Side-chain substitutions in a minibinder against a bacteriophage protein

Our starting design is a minibinder of 86 residues, with two short strands followed by two long helices. It has no reliably predicted placement on its target, a bacteriophage protein from Hyphomicrobiales. All the structures and outcomes we discuss are a structural model's predictions, plausible but untested by experiment.

The target sequence is: MTIKITKDRVPDILRAIKDLTSKEVLVGIPDTDAGRDEGAISNAEIGYLMETGSPAQNIPERPHLVPGVESAREKIEKRLKAGAQAALSGKASDVDATLTAVGITAENAVKAKITDGPFTPLSPKTLAKRRARGRTGEKPLIDTGQYRRAITHVVRKKGD

The starting binder is: RRDRDGFYYVIGPYGDSPSAALYFLIYLFLRDYLRELDAEDAYLRRRGPDDDDERRDRARFRRDLRAFRREAREARRKYRLYAALR

Backbone model:
Amino acid sequence: MTIKITKDRVPDILRAIKDLTSKEVLVGIPDTDAGRDEGAISNAEIGYLMETGSPAQNIPERPHLVPGVESAREKIEKRLKAGAQAALSGKASDVDATLTAVGITAENAVKAKITDGPFTPLSPKTLAKRRARGRTGEKPLIDTGQYRRAITHVVRKKGD
Amino acid sequence: RRDRDGFYYVIGPYGDSPSAALYFLIYLFLRDYLRELDAEDAYLRRRGPDDDDERRDRARFRRDLRAFRREAREARRKYRLYAALR
């Protein structure tokens, strides 16, 4: 009687541990979705340039992805702990739901970093040159709203 | 942290330095559960099986118990590893 109850939980606990330790969450910008509309550089490339800067292109660094996720570290750890306790205790919540919630938390923290910063992708000199050549080429290279909306998350198995 | 599919920050795999608390939680849960399993194993060793069906059931139980012990040792090891990195 007692062993049957204890034994019935063993496979579920082992499965939960495997799920908790074999998956990862990615937060950022996919290449294919980010560059679809304009034919210019992709949002993923813009994100890399803004995170790291490019002195050759006169683009100062404006970190947002790394500091955004790290600003939510405590909340992410708390959510992971709560989800792990639920999964190990046999509650309905599964590991994929926990990792999705972590991804949303990190995604929102990154978006908050973007919203508060000035996001001028082109220097005033570059904009003046484009206006002098042709008024229709005045679209900014980086639209803060479009870039922010491209921030997403993915839950996947390690190595996929 | 540029991936071939885009520009991403990777949270994980589970077991990074911020995850030391996760591995400690897993270890404590497995340790407590193992006490019940070890007591059952000791009881069964004293009694001997009554028939071949019970012998097969005990073999399955012992395989599961060995897997459980491995997971507990691994969780403790990873907790210690990642706690030392913090």
């Amino acid at each position: 009687m007692t062993i049957k109850i204890t034994k019935d939980r063993v496979p579920d606990i082992l499965r939960a541990i495997k799920d908790l330790t074999s998956k990862e969450v990615l937060v950022g910008i996919p290449d294919t979705d980010a560059g679809r509309d304009e034919g210019a550089i992709s949002n993923a490339e813009i994100g890399y340039l803004m995170e790291t800067g490019s002195p050759a292109q006169n683009i100062p660094e404006r970190p947002h992805l790394v500091p955004g996720v790290e600003s939510a570290r405590e909340k992410i750890e708390k959510r992971l702990k709560a989800g792990a306790q639920a999964a190990l205790s046999g509650k309905a919540s599964d590991v994929d739901a926990t990792l999705t919630a972590v991804g949303i938390t990190a995604e929102n923290a990154v978006k908050a970093k973007i919203t508060d910063g000035p996001f001028t992708p082109l220097s005033p000199k570059t904009l003046a040159k484009r206006r002098a050549r042709g008024r229709t080429g005045e679209k900014p290279l980086i639209d803060t709203g479009q870039y922010r909306r491209a921030i997403t998350h993915v839950v996947r198995k390690k190595g996929d | 942290r540029r991936d071939r599919d885009g520009f991403y920050y990777v949270i994980g795999p589970y077991g990074d330095s911020p995850s030391a608390a996760l591995y400690f939680l897993i270890y404590l849960f497995l340790r407590d559960y193992l006490r019940e399993l070890d007591a059952e194993d000791a009881y069964l060793r004293r009694r001997g099986p009554d028939d071949d069906d019970e012998r097969r059931d005990r073999a399955r139980f012992r395989r599961d118990l060995r897997a459980f012990r491995r997971e507990a040792r691994e969780a403790r090891r990873k907790y210690r590893l990642y706690a030392a990195l913090r």

Each variant makes one substitution in the best binder so far, which we call the incumbent, and is judged against it.

We begin in the binder's first helix, with L to E at position 25. The substitution is computed to be favorable, and this variant becomes the incumbent. The binder now takes a definite position, with E25 lying against the target's K81 and Q85 and hydrogen bonding to Q85. Glutamate probably suits these polar neighbors better than leucine, whose side chain cannot form a hydrogen bond.

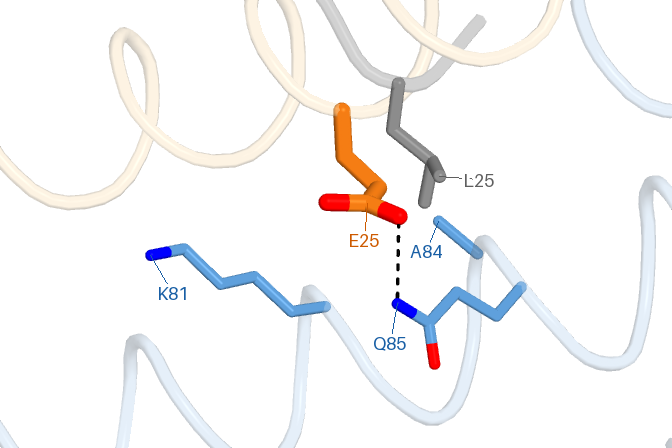
L to E at position 25, with the old side chain in gray, the new one in orange, and target residues K81, A84 and Q85 in blue. The close-ups each come from a single predicted structure, whose polar contacts are dashed; the description keeps to bonds found in a majority of the models.

In the second strand, Y to W at position 8 is computed to be neutral, so tyrosine stays. The tyrosine already lies along the target from L26 to P30. Tryptophan covers the same stretch and also reaches the target's T152 and V154, but the added coverage brings no clear benefit.

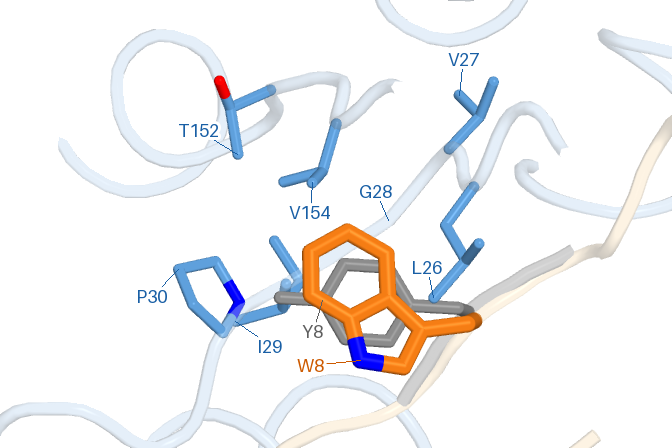
Y to W at position 8, beside target residues L26 to P30, T152 and V154.

Back in the first helix, we try L to Y at position 22. It is computed to be unfavorable, and we keep leucine, which rests against the target's L20. Tyrosine retains that contact, hydrogen bonds to the L20 backbone and extends to the target's L80 and A84. Elsewhere, however, the binder's D3, P18 and I26 lose touch with the target's L26, I76 and I17, respectively. Making room for the ring may disturb the wider fit.

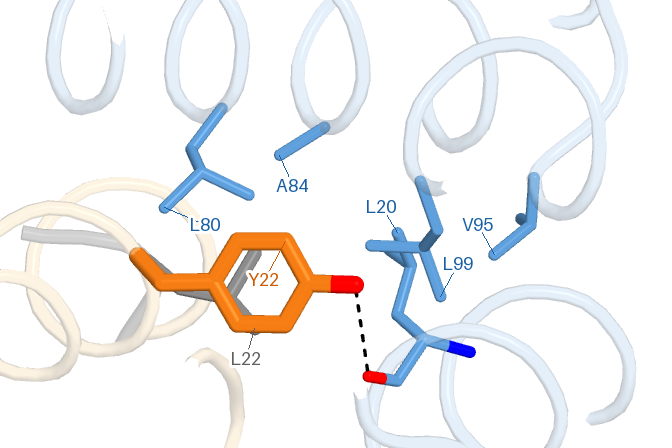
L to Y at position 22, near target residues L20, L80 and A84.

Farther along that helix, L to K at position 30 is computed to be strongly unfavorable and is dropped. The incumbent's leucine meets the target's I17, whereas with lysine the binder can no longer be placed reliably. The likely cost is that of bringing a charge onto a hydrophobic patch.

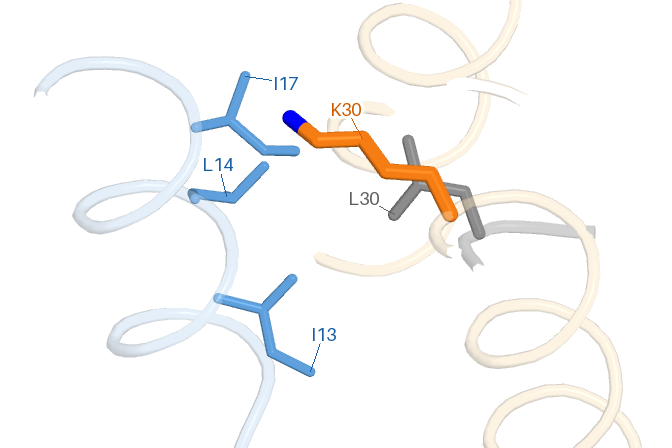
L to K at position 30, overlaid on the earlier design's pose, with target residues I13, L14 and I17.

Next comes D to R at position 3, in the first strand. The computed effect is neutral, and the incumbent stands. Aspartate touches the target's L26 and forms a salt bridge with its R156, while arginine finds no lasting partner. The binder's D5 also loses its links to the target's D31 and R156, so these interactions seem to contribute little.

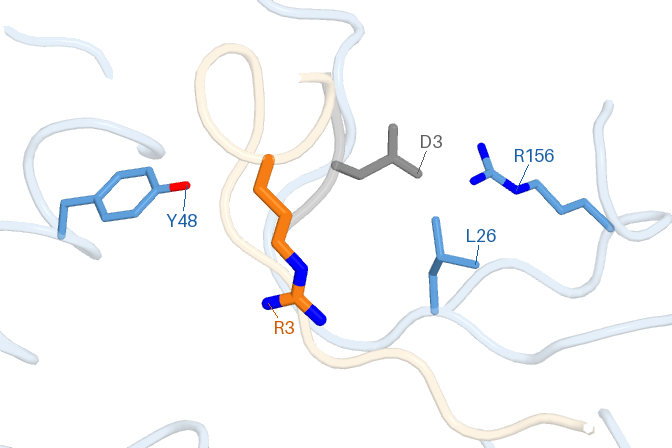
D to R at position 3, with target residues L26, Y48 and R156.

Near the start of the first helix, P to F at position 18 is computed to be favorable, and we carry it forward. Proline touches only the target's I76, while phenylalanine spans its V69, R73 and I76. The broad ring probably covers more nonpolar surface, which can include the hydrocarbon stem of an arginine.

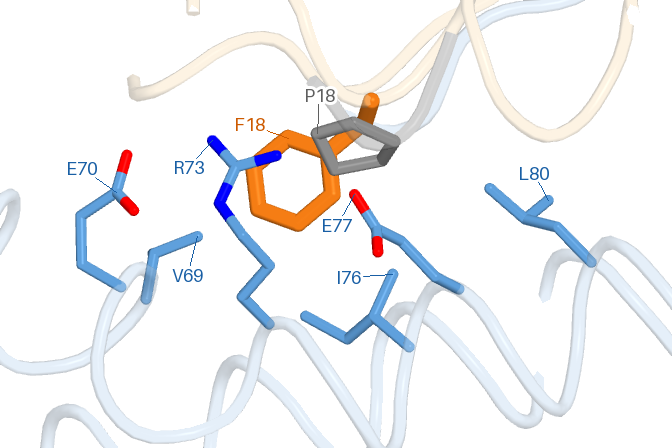
P to F at position 18, facing target residues V69, R73 and I76.

At the same site, F to T at position 18 is computed to be unfavorable, so phenylalanine remains. Threonine keeps the target's I76 and picks up E77, but gives up V69 and R73. This supports the idea that the site rewards a large nonpolar side chain.

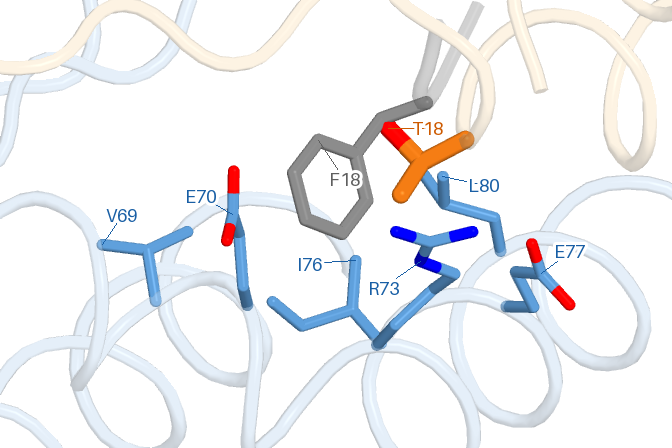
F to T at position 18, facing target residues V69, R73, I76 and E77.

Staying in this helix, we try F to K at position 29. The variant is computed to be unfavorable and is set aside. Phenylalanine nestles among the target's I13, L88 and S89. Of these, lysine retains only L88, and it brings a positive charge close to the target's R9. Lost packing and repulsion may both contribute.

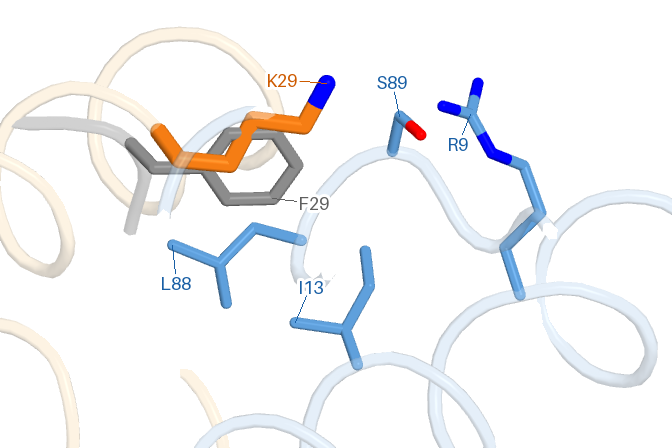
F to K at position 29, among target residues R9, I13, L88 and S89.

We return to Y to W at position 8, now with F18 in the binder. It is again computed to be neutral and is not kept. As before, the larger ring adds the target's T152 and V154 to the stretch that tyrosine covers, to no evident advantage.

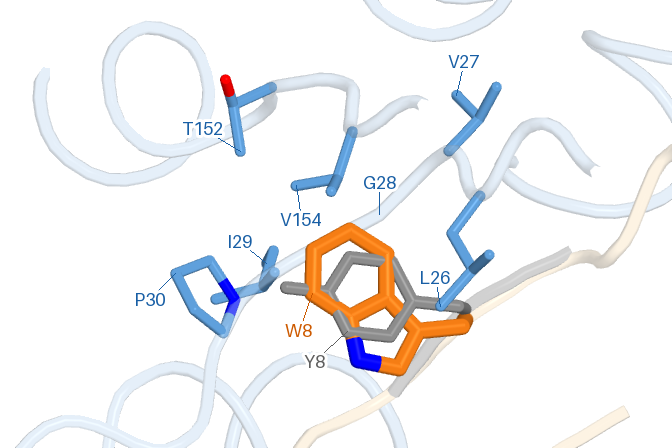
Y to W at position 8, alongside target residues L26 to P30, T152 and V154.

In the second helix, R to A at position 66 makes no appreciable computed difference, and arginine stays. Neither side chain keeps in contact with the target, which fits a position outside the interface.

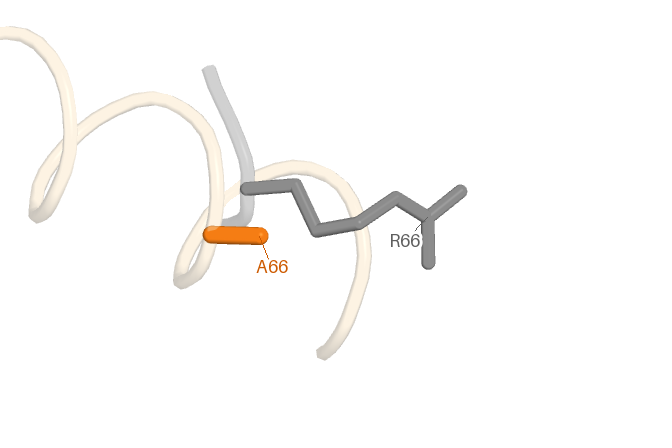
R to A at position 66, with no target residue near enough to show.

We also revisit L to Y at position 22 on the present incumbent. Once more it is computed to be unfavorable, and leucine is retained. Tyrosine again adds a hydrogen bond to the backbone of the target's L20 and reaches L80 and A84. Meanwhile, the binder's P13 leaves the target's K158, and the binder's E71 moves from the target's L14 to I17. Richer local contacts may come at the price of shifting the rest of the binder.

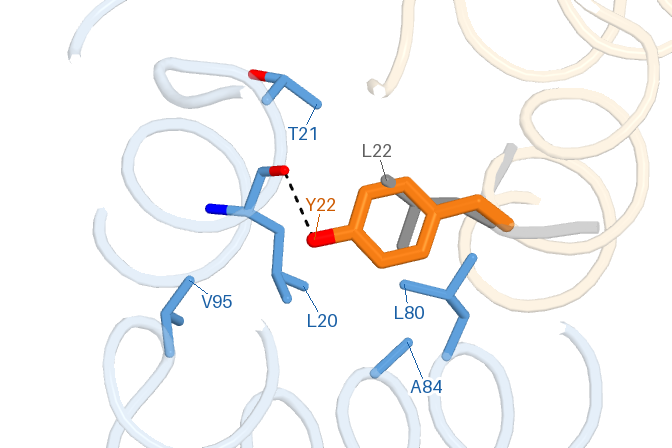
L to Y at position 22, with target residues L20, T21, L80 and A84.

In the loop between the second strand and the first helix, we try Y to E at position 14. This is computed to be favorable and gives us a new incumbent. Where tyrosine leans against the target's K158, glutamate forms a salt bridge with it. The charge pairing is the likely source of the gain, which comes even though the binder's Y9 loses a hydrogen bond to the target's E70.

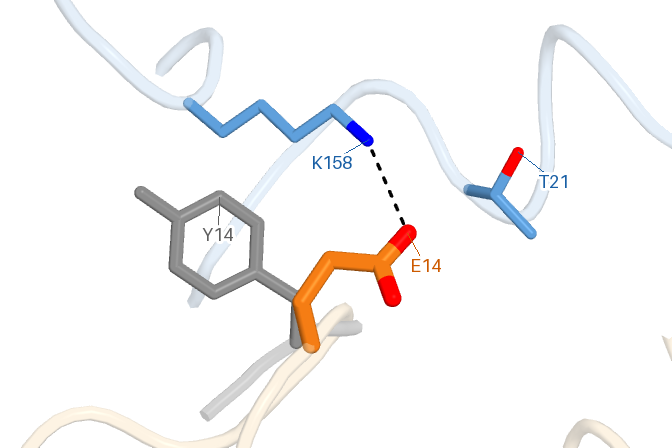
Y to E at position 14, near target residues T21 and K158.

For R to I at position 2, in the first strand, the computed outcome is neutral, and we keep arginine. Both side chains rest against the target's Y48, suggesting that this contact does not depend on charge.

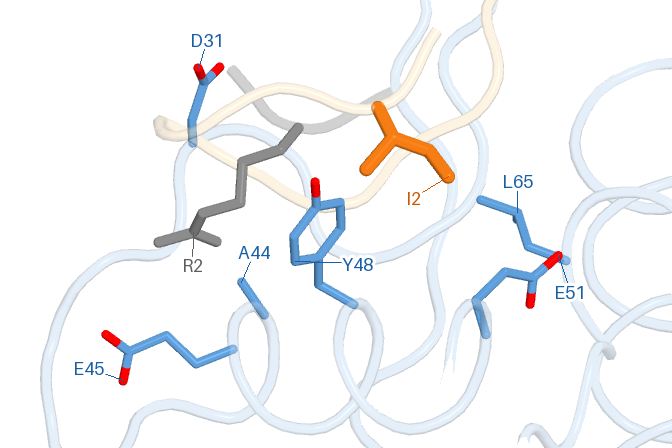
R to I at position 2, with target residues A44, E45, Y48 and E51.

In the first helix, L to Y at position 30 is computed to be unfavorable, leaving the incumbent in place. Tyrosine contacts the target's I13 instead of I17, which leucine touches. Taken with the lysine variant, this suggests a site suited to a nonpolar side chain of moderate size.

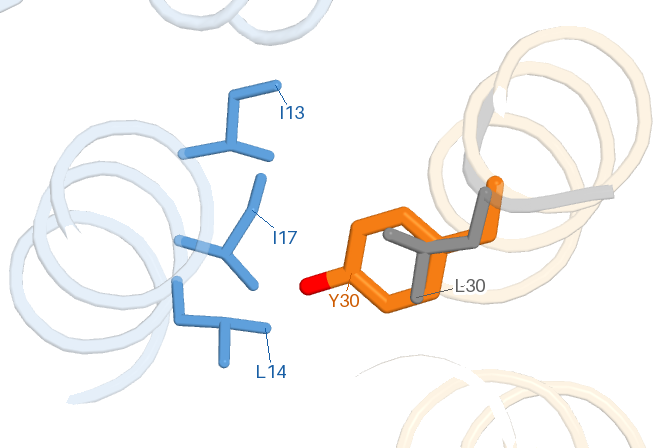
L to Y at position 30, opposite target residues I13, L14 and I17.

On the second strand, Y to M at position 8 is computed to be neutral and is not adopted. In this incumbent, tyrosine touches the target's L26 and G28, while the flexible methionine runs along the whole stretch from L26 to P30. An aromatic ring appears to be optional here.

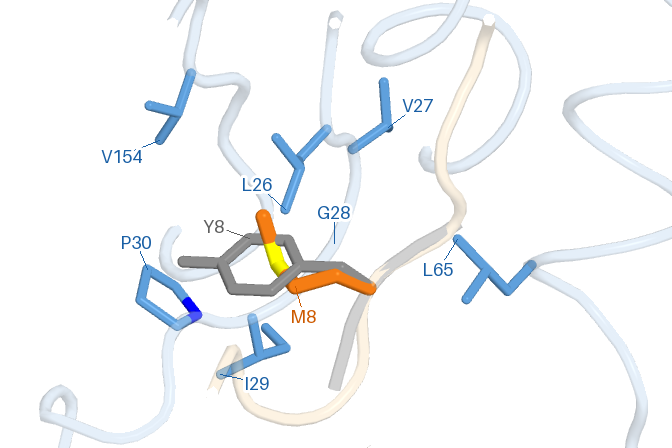
Y to M at position 8, beside target residues L26 to P30.

Two residues along, V to T at position 10 leaves the computed result essentially unchanged, so valine stays. Each is a small, branched side chain of the kind that suits a strand, and each touches the target's E24. The hydrogen bond from the binder's Y9 to the target's E70 returns without a noticeable gain.

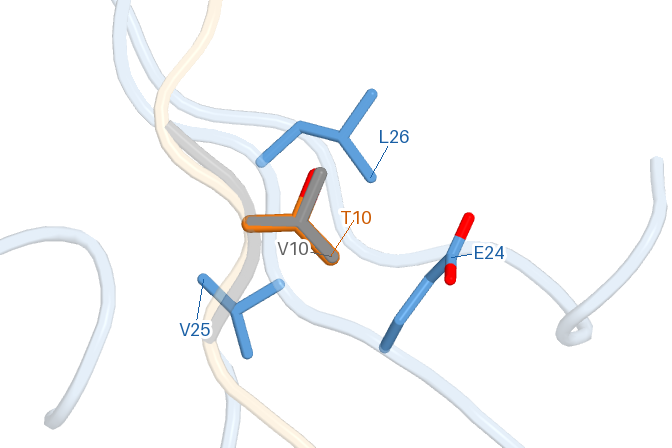
V to T at position 10, with target residues E24, V25 and L26.

In the loop, G to H at position 12 is computed to be unfavorable, and glycine is kept. Glycine only grazes the target's K23 and E24. Histidine contacts the target's V25, L80 and L99, and the residue hydrogen bonds to the backbones of L20 and V25. Yet the binder's neighboring V10, I11 and P13 lose contact with the target's E24, V102 and T21, respectively. Glycine's small size or backbone freedom may be what lets this segment settle.

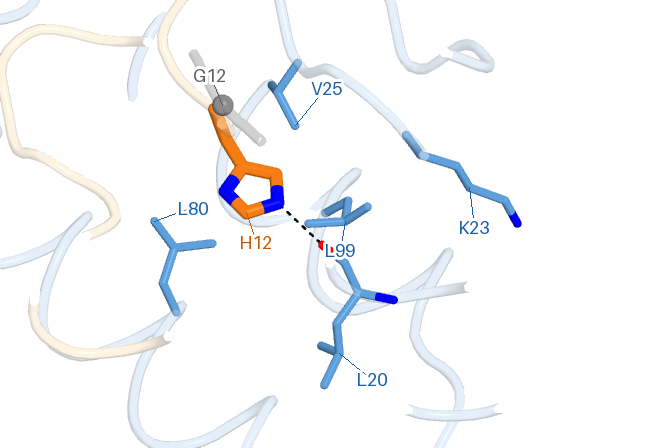
G to H at position 12, among target residues L20, K23, V25, L80 and L99.

The best design overall combines L to E at position 25, P to F at position 18 and Y to E at position 14. It is computed to be far more favorable than the start, and its interface is predicted with confidence.

Its sequence is: RRDRDGFYYVIGPEGDSFSAALYFEIYLFLRDYLRELDAEDAYLRRRGPDDDDERRDRARFRRDLRAFRREAREARRKYRLYAALR

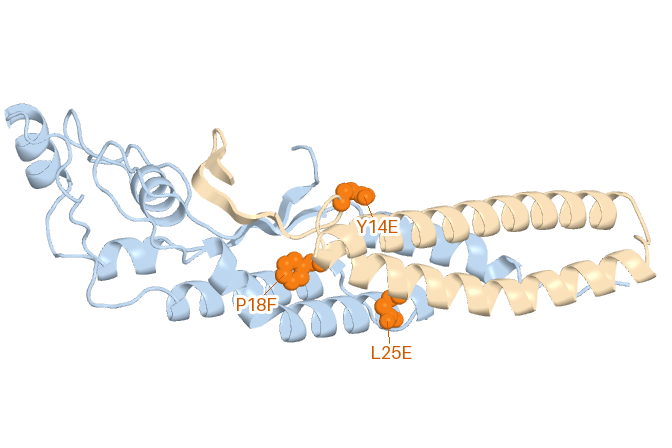
The final complex, with the target in pale blue, the binder in pale orange, and the side chains that differ from the start as orange spheres.

So what does this target want from a binder? The predictions favor a strand that pairs with the target's backbone, here through the binder's F7, Y9 and I11 opposite the target's I29, V27 and V25. Beside it, they favor a helix with a hydrophobic face: phenylalanine at binder positions 18 and 29, and leucine at 22 and 30. They also favor glutamate at position 25, by the target's K81 and Q85, and at position 14, by its K158. Binder positions 2, 3, 8, 10 and 66 tolerate the substitutions tried.

The predictions argue against lysine at binder positions 29 and 30, threonine in place of the ring at 18, tyrosine at 22 or 30, and histidine in place of the loop glycine at 12. A larger side chain can gain contacts of its own while other residues lose theirs, so each substitution is best judged by the fit of the whole interface.